The target is a bacterial circadian clock protein of the KaiB family.

Target sequence: MDTEQGQYVLRLYISGMTSNSRKAIENTKKICDEFLEGHYELEIIDIHQQPIFAKEGQIVAAPTLVKELPPPLRKFIGDMSKTERILAGLDLRKKN

Starting antibody Fv, with heavy chain (HC) and light chain (LC) each numbered sequentially: VH: QVQLVESGPALVKPTQTLTLTCSFSGFSLTRSFSRISWIRQPPGKALEWLALIFGNDIKAYSSSLKTRLTISKDTSKSQVVLTMTNMDPVDTATYYCARKGRIVSFSGVSLALWGRGTLVTVSS VL: QPVLTQPPSASGTPGQRVTISCSGSSSNIGGNAVSWYQQVPGTAPKLLIYGDDFRPSGVPDRFSGSKSATSASLAISGLQSEDEADYYCAANLGSNSLEVVFGGGTKLTVL

Modelled complex:
């Protein structure tokens, strides 16, 4: 019952619960629910509350979405509203 | 599916050391943000947070109990261990281990998954 | 002196909206995400709200959370008899702290 093959591991770094942070959370969850359907883990990390996670994640801006798995590592900065750019970076294909 | 099961003695005498084990399955405690927390609840009283441990071995303890608590993990056995020294009757409580949610979670306190708890009675 | 203060009890009748407060400070509630837990007697707590106002999957939308600079609130609309339980808020103790504190709990009675 450990990590399943092909599972996406995602971290969304935010700095406080701002409107930009809330947009990023909502947009990321929509993408994951629509295109990954339960084959993902998403952790939302608020570096304002716990700044040590910014150092560990090498985060210089917020919001930042990080895909750790599957390789390669990818980072996206902003409110995650540019869905097609995010899908391309996650190596996800739209179905016709 | 994620499971957490607490185990340890049902009865401890005053001054003895309590050792509790949280056995888990369905997730790995090797990722840097994966973590297990311990919480207790005396009968009829409020929840009290005790400690947590991250996959990267970062630890935190309740300030009021810090000198009595030690948390450790054995990832090869899928276990987290809490040790509490110098037990007293006021430490009688149900002890829980808990963790963040698997699909979506938050780095702050968000304990989505709890074990069933284990009652520890401290009495002579 | 509890760090997070909740009223010890609350009550309502079926169909009503009730709120449960959690009072703290700018360093805990103001700077940190708040979560809420429901506990039916004899069972482990269940997460109702995380990140101040997010609901985990499976929690009905009649449960909602909100927060101001020093306090948080859990609202239950359309109160049902099954909502009779103890409710706890929780937050990190300070803005760069891994330590967690729970509120003292609120016993909700459905009349």

All structures here, and every judgment that binding rises, falls or holds, come from computation rather than measurement.

The first step is HC Phe106Ile + HC Ser107Thr (residues without a chain label are the target's). In the parent, the best design so far, HC Phe106 lies against Met17 and Ile44, while HC Ser107 touches Ile45 and hydrogen bonds to the backbone of Ile44 and Asp46. Once both replacements are in the sequence, predicted affinity is about unchanged, so the parent stays. The isoleucine loses Met17 and the threonine reaches Gln49 and Gln50, effects that may cancel.

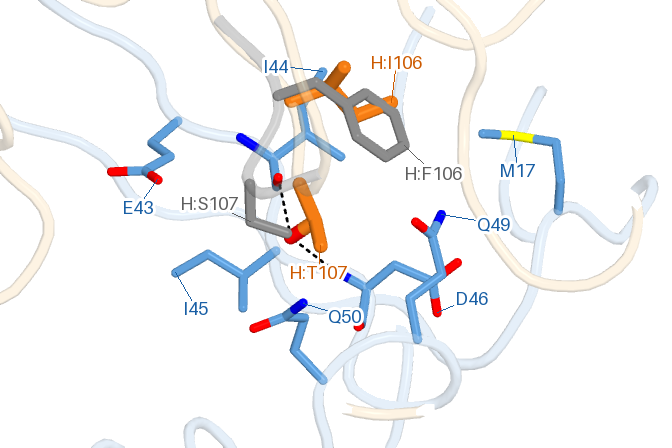
HC Phe106Ile + HC Ser107Thr near target Met17, Ile44 and Gln50, with old side chains gray, new ones orange and target residues blue. Throughout, dashed lines are the polar contacts of just the one model drawn; some don't hold up in repeat predictions, and the text doesn't count them.

Next comes HC Arg102Ile + HC Ser107Ile. The arginine only grazes Glu41, and the serine runs along Ile44 to Asp46. Carrying this pair, the binder is expected to attach about as firmly, and the parent stays. HC Ile102 remains peripheral. HC Ile107 keeps the backbone bond to Ile44 and trades the one to Asp46 for contact with Glu43 and Phe53, so a branched hydrophobic residue seems to fit.

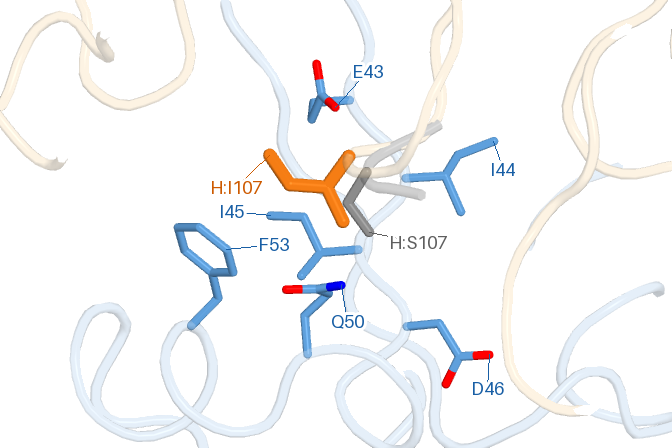
HC Ser107Ile with target Glu43 to Asp46 and Phe53.

In HC Phe27Trp + HC Ser107Lys, the same serine changes along with a phenylalanine that has no lasting target contact. The modelled interaction is weaker than the parent's, and the pair is dropped. The lysine touches only Gln50, the binder shifts, and HC Phe33 leaves Ile45 and Phe53. A long, charged side chain probably cannot sit against the target strand here, though the tryptophan could also contribute.

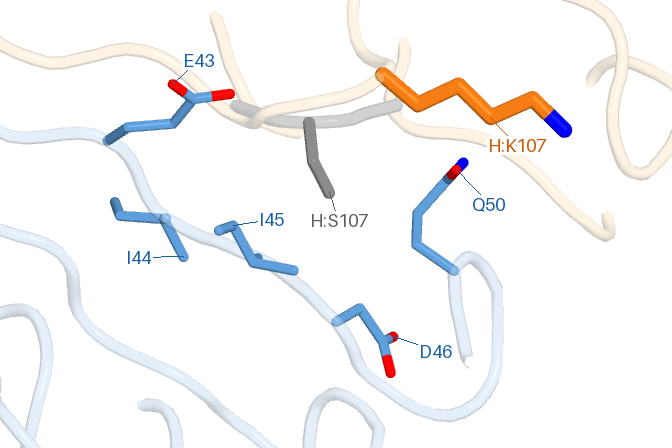
HC Ser107Lys with target Ile44, Ile45 and Gln50.

Now consider HC Gly26Leu + HC Val104Phe. The glycine is off the interface, and the valine brushes Tyr40, Leu42 and Ile44. Computed binding is essentially unaffected, leaving the parent in place. The leucine just reaches Glu4, while the phenylalanine pairs its backbone with Leu42 and Ile44. Such bonds need no particular side chain, which may be why the ring adds nothing.

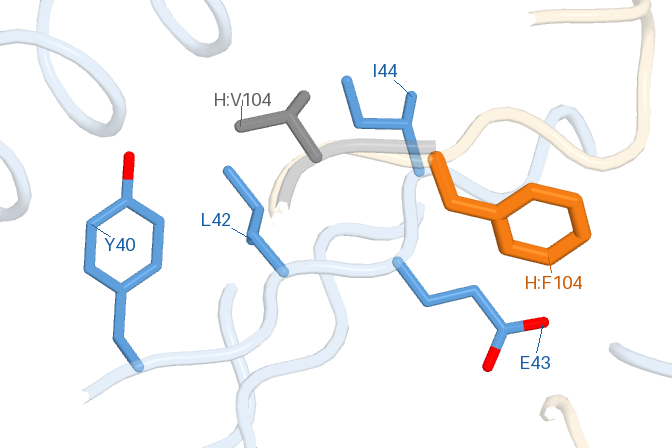
HC Val104Phe with target Tyr40, Leu42 and Ile44.

HC Val104Ile + LC Tyr50Asp changes that valine and a framework tyrosine that skims Lys29. The variant is a comparable predicted hit and is not kept. The isoleucine settles against Lys29, Tyr40 and Leu42, but the aspartate finds no partner. HC position 104 appears to accept hydrophobic residues of several sizes.

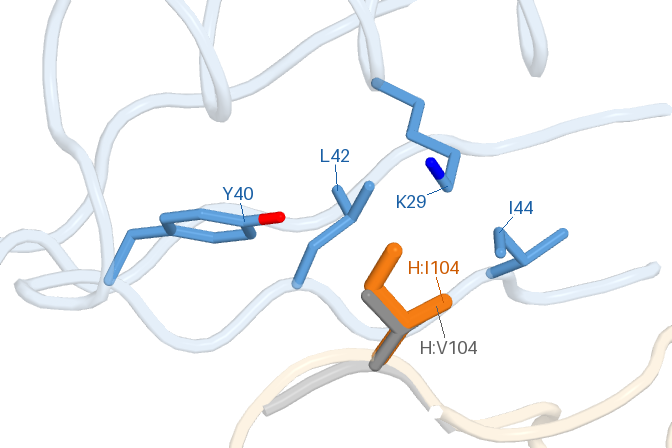
HC Val104Ile with target Lys29, Tyr40 and Leu42.

The following step, HC Ser32Arg + HC Arg102Leu, replaces residues that lightly touch Arg11 and Glu41, respectively. Given these replacements, the variant is expected to surpass the parent, and it becomes the new parent. HC Arg32 forms salt bridges with Glu56 and Glu68, while the leucine stays marginal. Reaching these acidic residues likely outweighs repulsion from nearby Arg11, although the arginine is not tested alone.

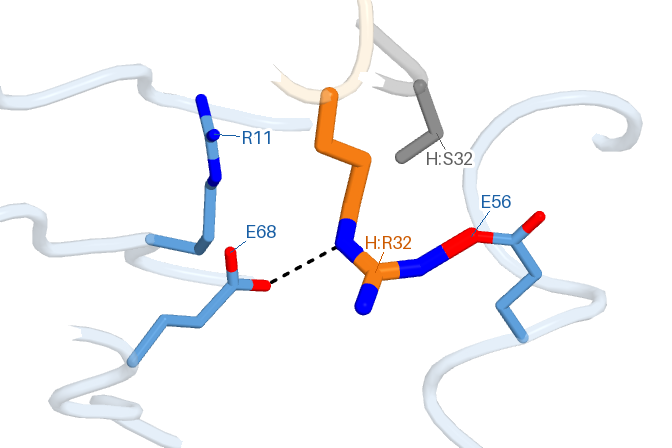
HC Ser32Arg with target Arg11, Glu56 and Glu68.

In HC Ile103Pro + LC Asp52Asn, the isoleucine rests on Tyr40 and pairs its backbone with Leu42, and the aspartate is at the edge of Met17. With both in place, predicted affinity is much the same, so neither is retained. Each new residue repeats the old contacts. Proline has no amide hydrogen, so its bond to Leu42 presumably uses the carbonyl.

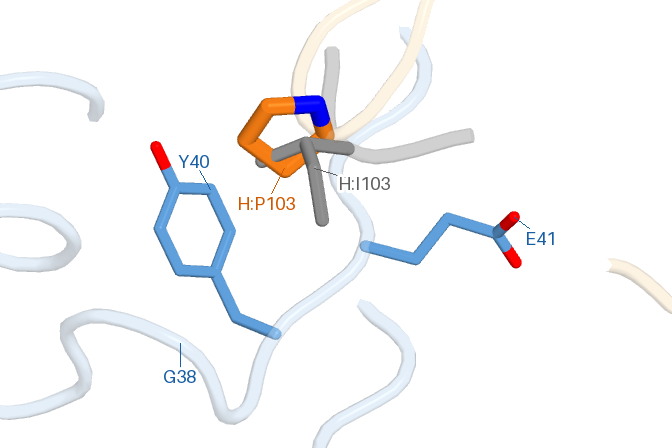
HC Ile103Pro with target Gly38, Tyr40 and Glu41.

HC Ile103Pro + HC Ser107Thr again changes the isoleucine on Tyr40, together with the serine that follows the strand and now also touches Phe53. Carrying them, the binder is predicted to attach more firmly, and both go forward. The threonine keeps the Ile44 bond and adds hydrogen bonds to Glu43 and Gln50. Proline may stiffen the loop while threonine, which favors extended backbones, fits the strand. Each has earlier tied in other company, so neither takes sole credit.

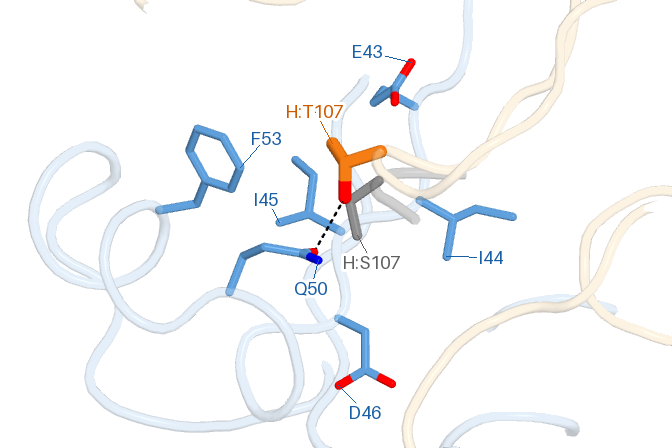
HC Ser107Thr with target Glu43, Ile44, Gln50 and Phe53.

Next, HC Ser28His + LC Asp53Ser alters a serine away from the target and an aspartate salt-bridged to Arg22. The modelled interaction roughly matches the parent's, and the parent stays. The histidine touches nothing and the bridge is lost, suggesting that this charge pair contributes little.

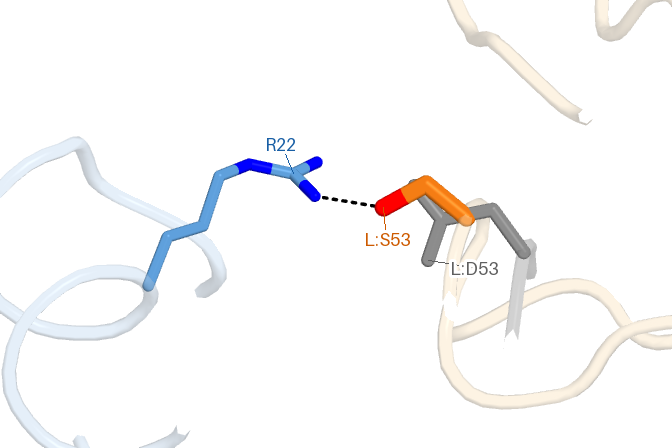
LC Asp53Ser with target Arg22.

We turn to HC Phe106Asn + LC Leu98Phe. The phenylalanine contacts Ile25 and Ile44, and the leucine Gln50 and Phe53. Computed binding is little affected, and the pair is set aside. The asparagine retains only Ile44, while the new ring keeps the leucine's partners. As in the first step, the ring at HC position 106 seems dispensable, though new LC contacts around Gln49 to Ile52 may compensate.

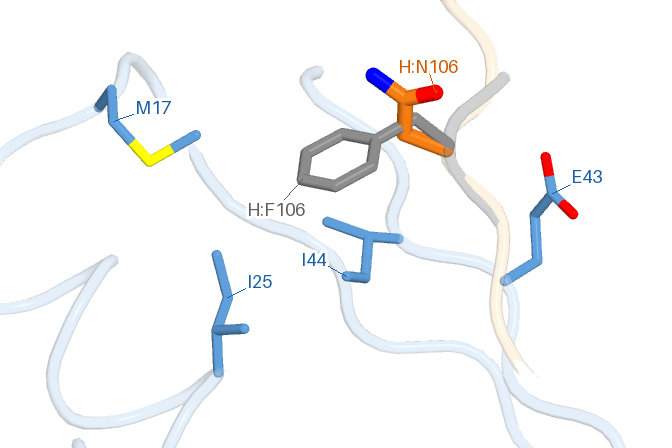
HC Phe106Asn with target Met17, Ile25 and Ile44.

HC Leu102Ser + LC Ser95Tyr replaces a leucine lying on Glu41 and a serine that scarcely reaches Gln49. This binder is a stronger predicted hit and becomes the parent. The new serine makes no stable contact, whereas the tyrosine lies against Pro51. Aromatic rings stack well on proline, making the tyrosine the likelier, though unproven, source of the gain.

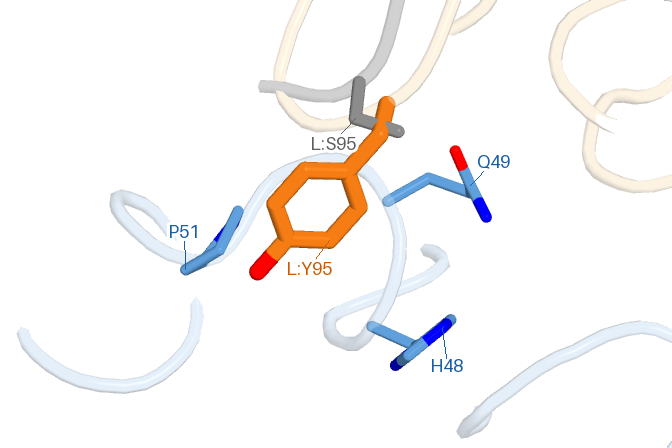
LC Ser95Tyr with target His48, Gln49 and Pro51.

HC Ser102Leu + LC Asn32Leu reverses the change to that free serine and replaces an asparagine touching Gln49. The variant is expected to roughly equal the parent, which stays. The leucines contact Glu41 and Gln49, respectively. HC position 102 appears to matter little, consistent with the tyrosine explaining the previous gain.

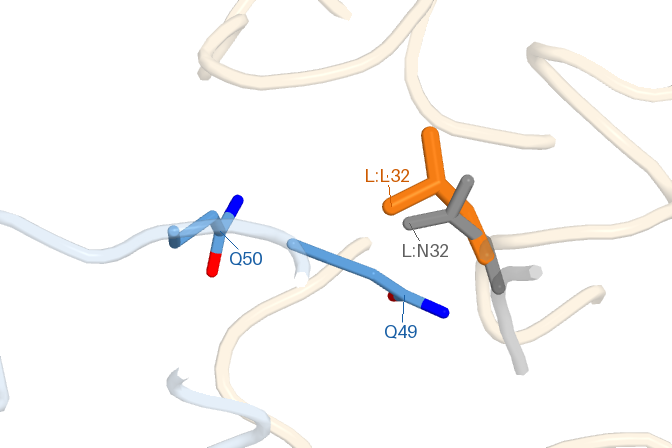
LC Asn32Leu with target Gln49 and Gln50.

In HC Arg31Tyr + LC Asp52Val, the arginine bonds to Gln7, touches Val9 and bridges to Glu41, and the aspartate now bridges to Arg22. Once these replacements are in, predicted affinity is about level, and the parent is kept. The tyrosine holds only Val9 and the valine contacts nothing. Both bridges seem expendable, perhaps offset by new hydrogen bonds, including one from HC Ser102 to Glu41.

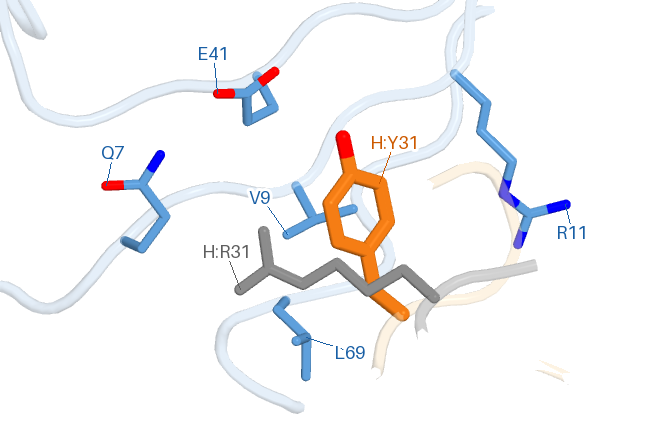
HC Arg31Tyr with target Gln7, Val9 and Glu41.

HC Phe54Ser + HC Pro103Ala changes the residues resting on Phe53 and Tyr40, respectively. Carrying them, the binder is expected to attach far less firmly, and they are discarded. The serine loses the target, and the alanine keeps the Leu42 backbone bond but not Tyr40. Uncovering both aromatic residues probably explains the drop, and the loop may also be looser.

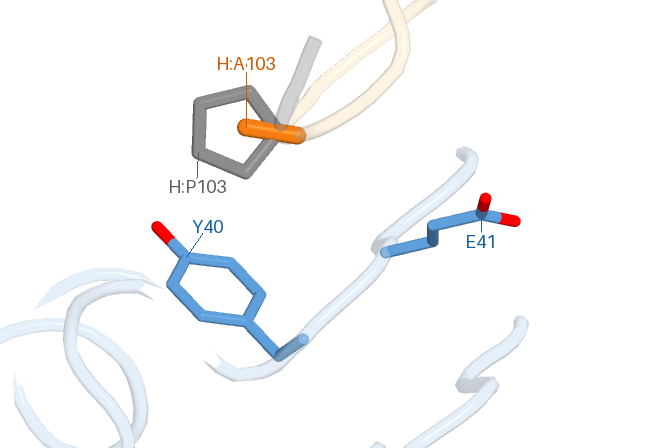
HC Pro103Ala with target Tyr40 and Glu41.

LC Tyr50Glu + LC Phe54Glu replaces a tyrosine now out of contact and a phenylalanine covering Ile25 and Lys29. The modelled interaction is much weaker than the parent's, so the parent stays. LC Glu54 bridges to Lys29 but abandons Ile25, and LC Glu50 finds no partner. Since an acid at LC position 50 was tolerated earlier, the lost ring is the likelier cause, with a salt bridge a poor substitute for hydrophobic burial.

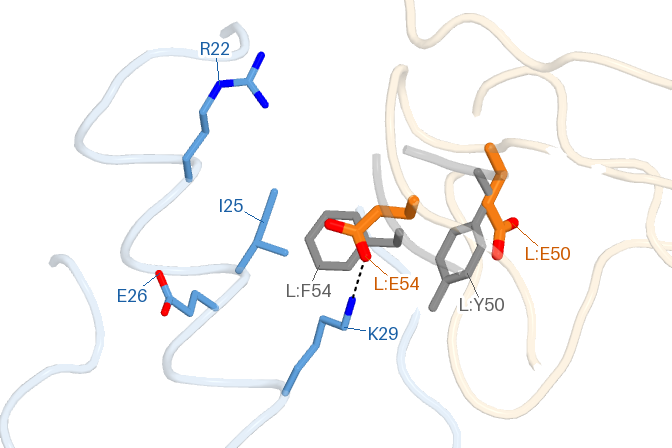
LC Tyr50Glu + LC Phe54Glu with target Arg22, Ile25, Glu26 and Lys29.

Now take HC Arg32Pro + HC Phe33Gly. The arginine bonds to Tyr13, Glu56 and Glu68, and the phenylalanine spans Arg11, Glu43, Ile45 and Phe53. Computed binding is greatly diminished, and the pair is dropped. Proline merely touches Glu68 and glycine hardly reaches the target. Salt bridges and aromatic packing vanish together, so their shares cannot be separated.

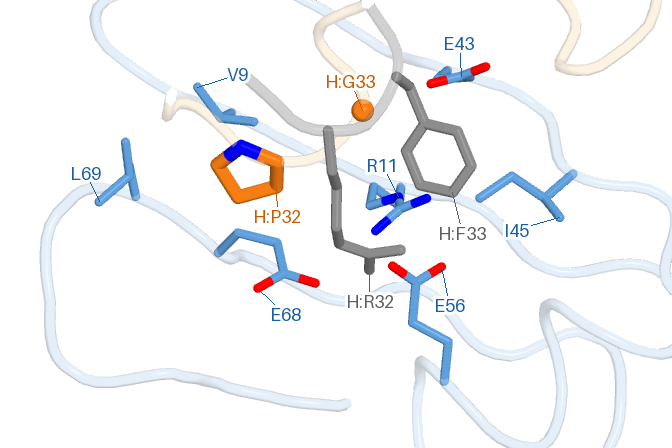
HC Arg32Pro + HC Phe33Gly with target Arg11, Ile45, Glu56 and Glu68.

HC Pro103Glu + LC Leu98Val changes the proline on Tyr40 and the leucine on Gln50 and Phe53. The result is a far weaker predicted hit and is not kept. The glutamate preserves the proline's contacts but sits near Asp33, while the shorter valine only brushes Gln49 and Phe53. Charge repulsion and poorer packing may both contribute.

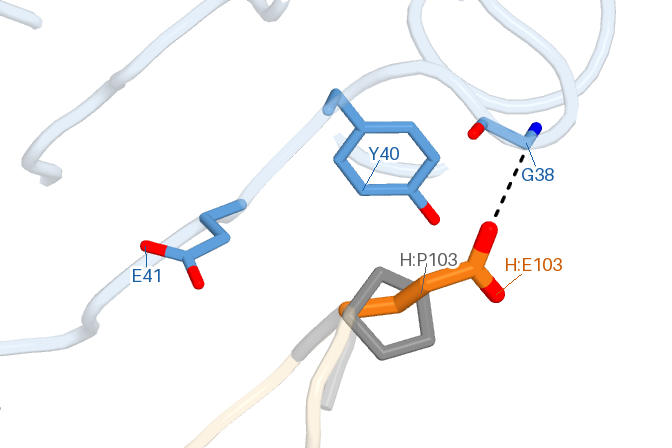
HC Pro103Glu with target Gly38, Tyr40 and Glu41.

HC Arg32Tyr + HC Pro103Gln replaces the arginine bridging Glu56 and Glu68 and the proline on Tyr40. Given these changes, the variant is expected to fall short of the parent, which stays. The tyrosine lies against Arg11 and Glu68 without salt bridges, and the glutamine keeps the proline's contacts. Lost charge pairing is a plausible cause, as is greater loop flexibility.

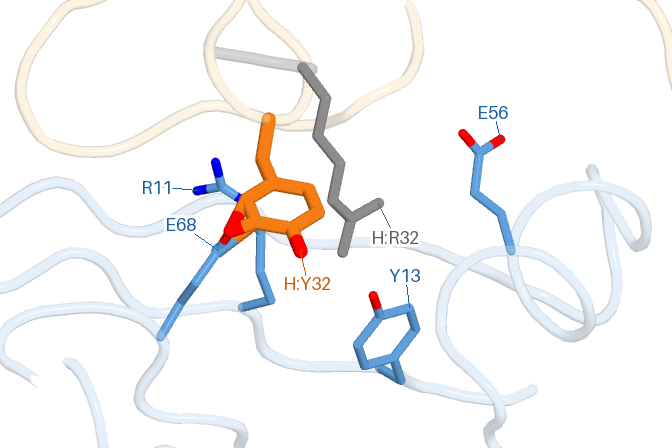
HC Arg32Tyr with target Arg11, Tyr13, Glu56 and Glu68.

The best design is therefore the last parent, predicted to bind far better than the start, with a confidently modelled interface. It carries HC Ser32Arg + HC Arg102Ser + HC Ile103Pro + HC Ser107Thr + LC Ser95Tyr.

Final sequence: VH: QVQLVESGPALVKPTQTLTLTCSFSGFSLTRRFSRISWIRQPPGKALEWLALIFGNDIKAYSSSLKTRLTISKDTSKSQVVLTMTNMDPVDTATYYCARKGSPVSFTGVSLALWGRGTLVTVSS VL: QPVLTQPPSASGTPGQRVTISCSGSSSNIGGNAVSWYQQVPGTAPKLLIYGDDFRPSGVPDRFSGSKSATSASLAISGLQSEDEADYYCAANLGYNSLEVVFGGGTKLTVL

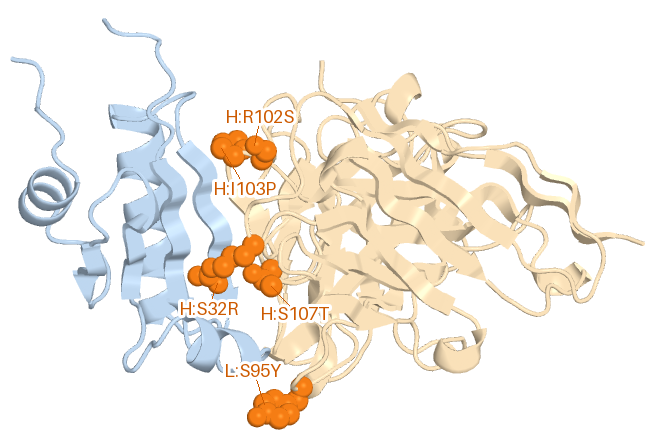
The final complex, with the target pale blue, the binder pale orange and side chains that differ from the start as orange spheres.

For this target, the predictions favor a binder whose HC loop at positions 103 to 107 pairs its backbone with the strand at Leu42 to Ile44, with proline at HC 103 against Tyr40 and threonine at HC 107. Around it, they favor hydrophobic cover for Phe53 from HC Phe33, HC Phe54 and a leucine or phenylalanine at LC 98, and for Ile25 and Lys29 from LC Phe54. They also favor arginine at HC 32 for Glu56 and Glu68, and tyrosine at LC 95 for Pro51.

HC positions 31, 102, 104 and 106, and the LC aspartates facing Arg22, look more forgiving. Because the replacements come in pairs, the cautions are inferences: avoid lysine at HC 107, an acid at HC 103 near Asp33, and small or charged residues in place of the groups covering Phe53 and Ile25.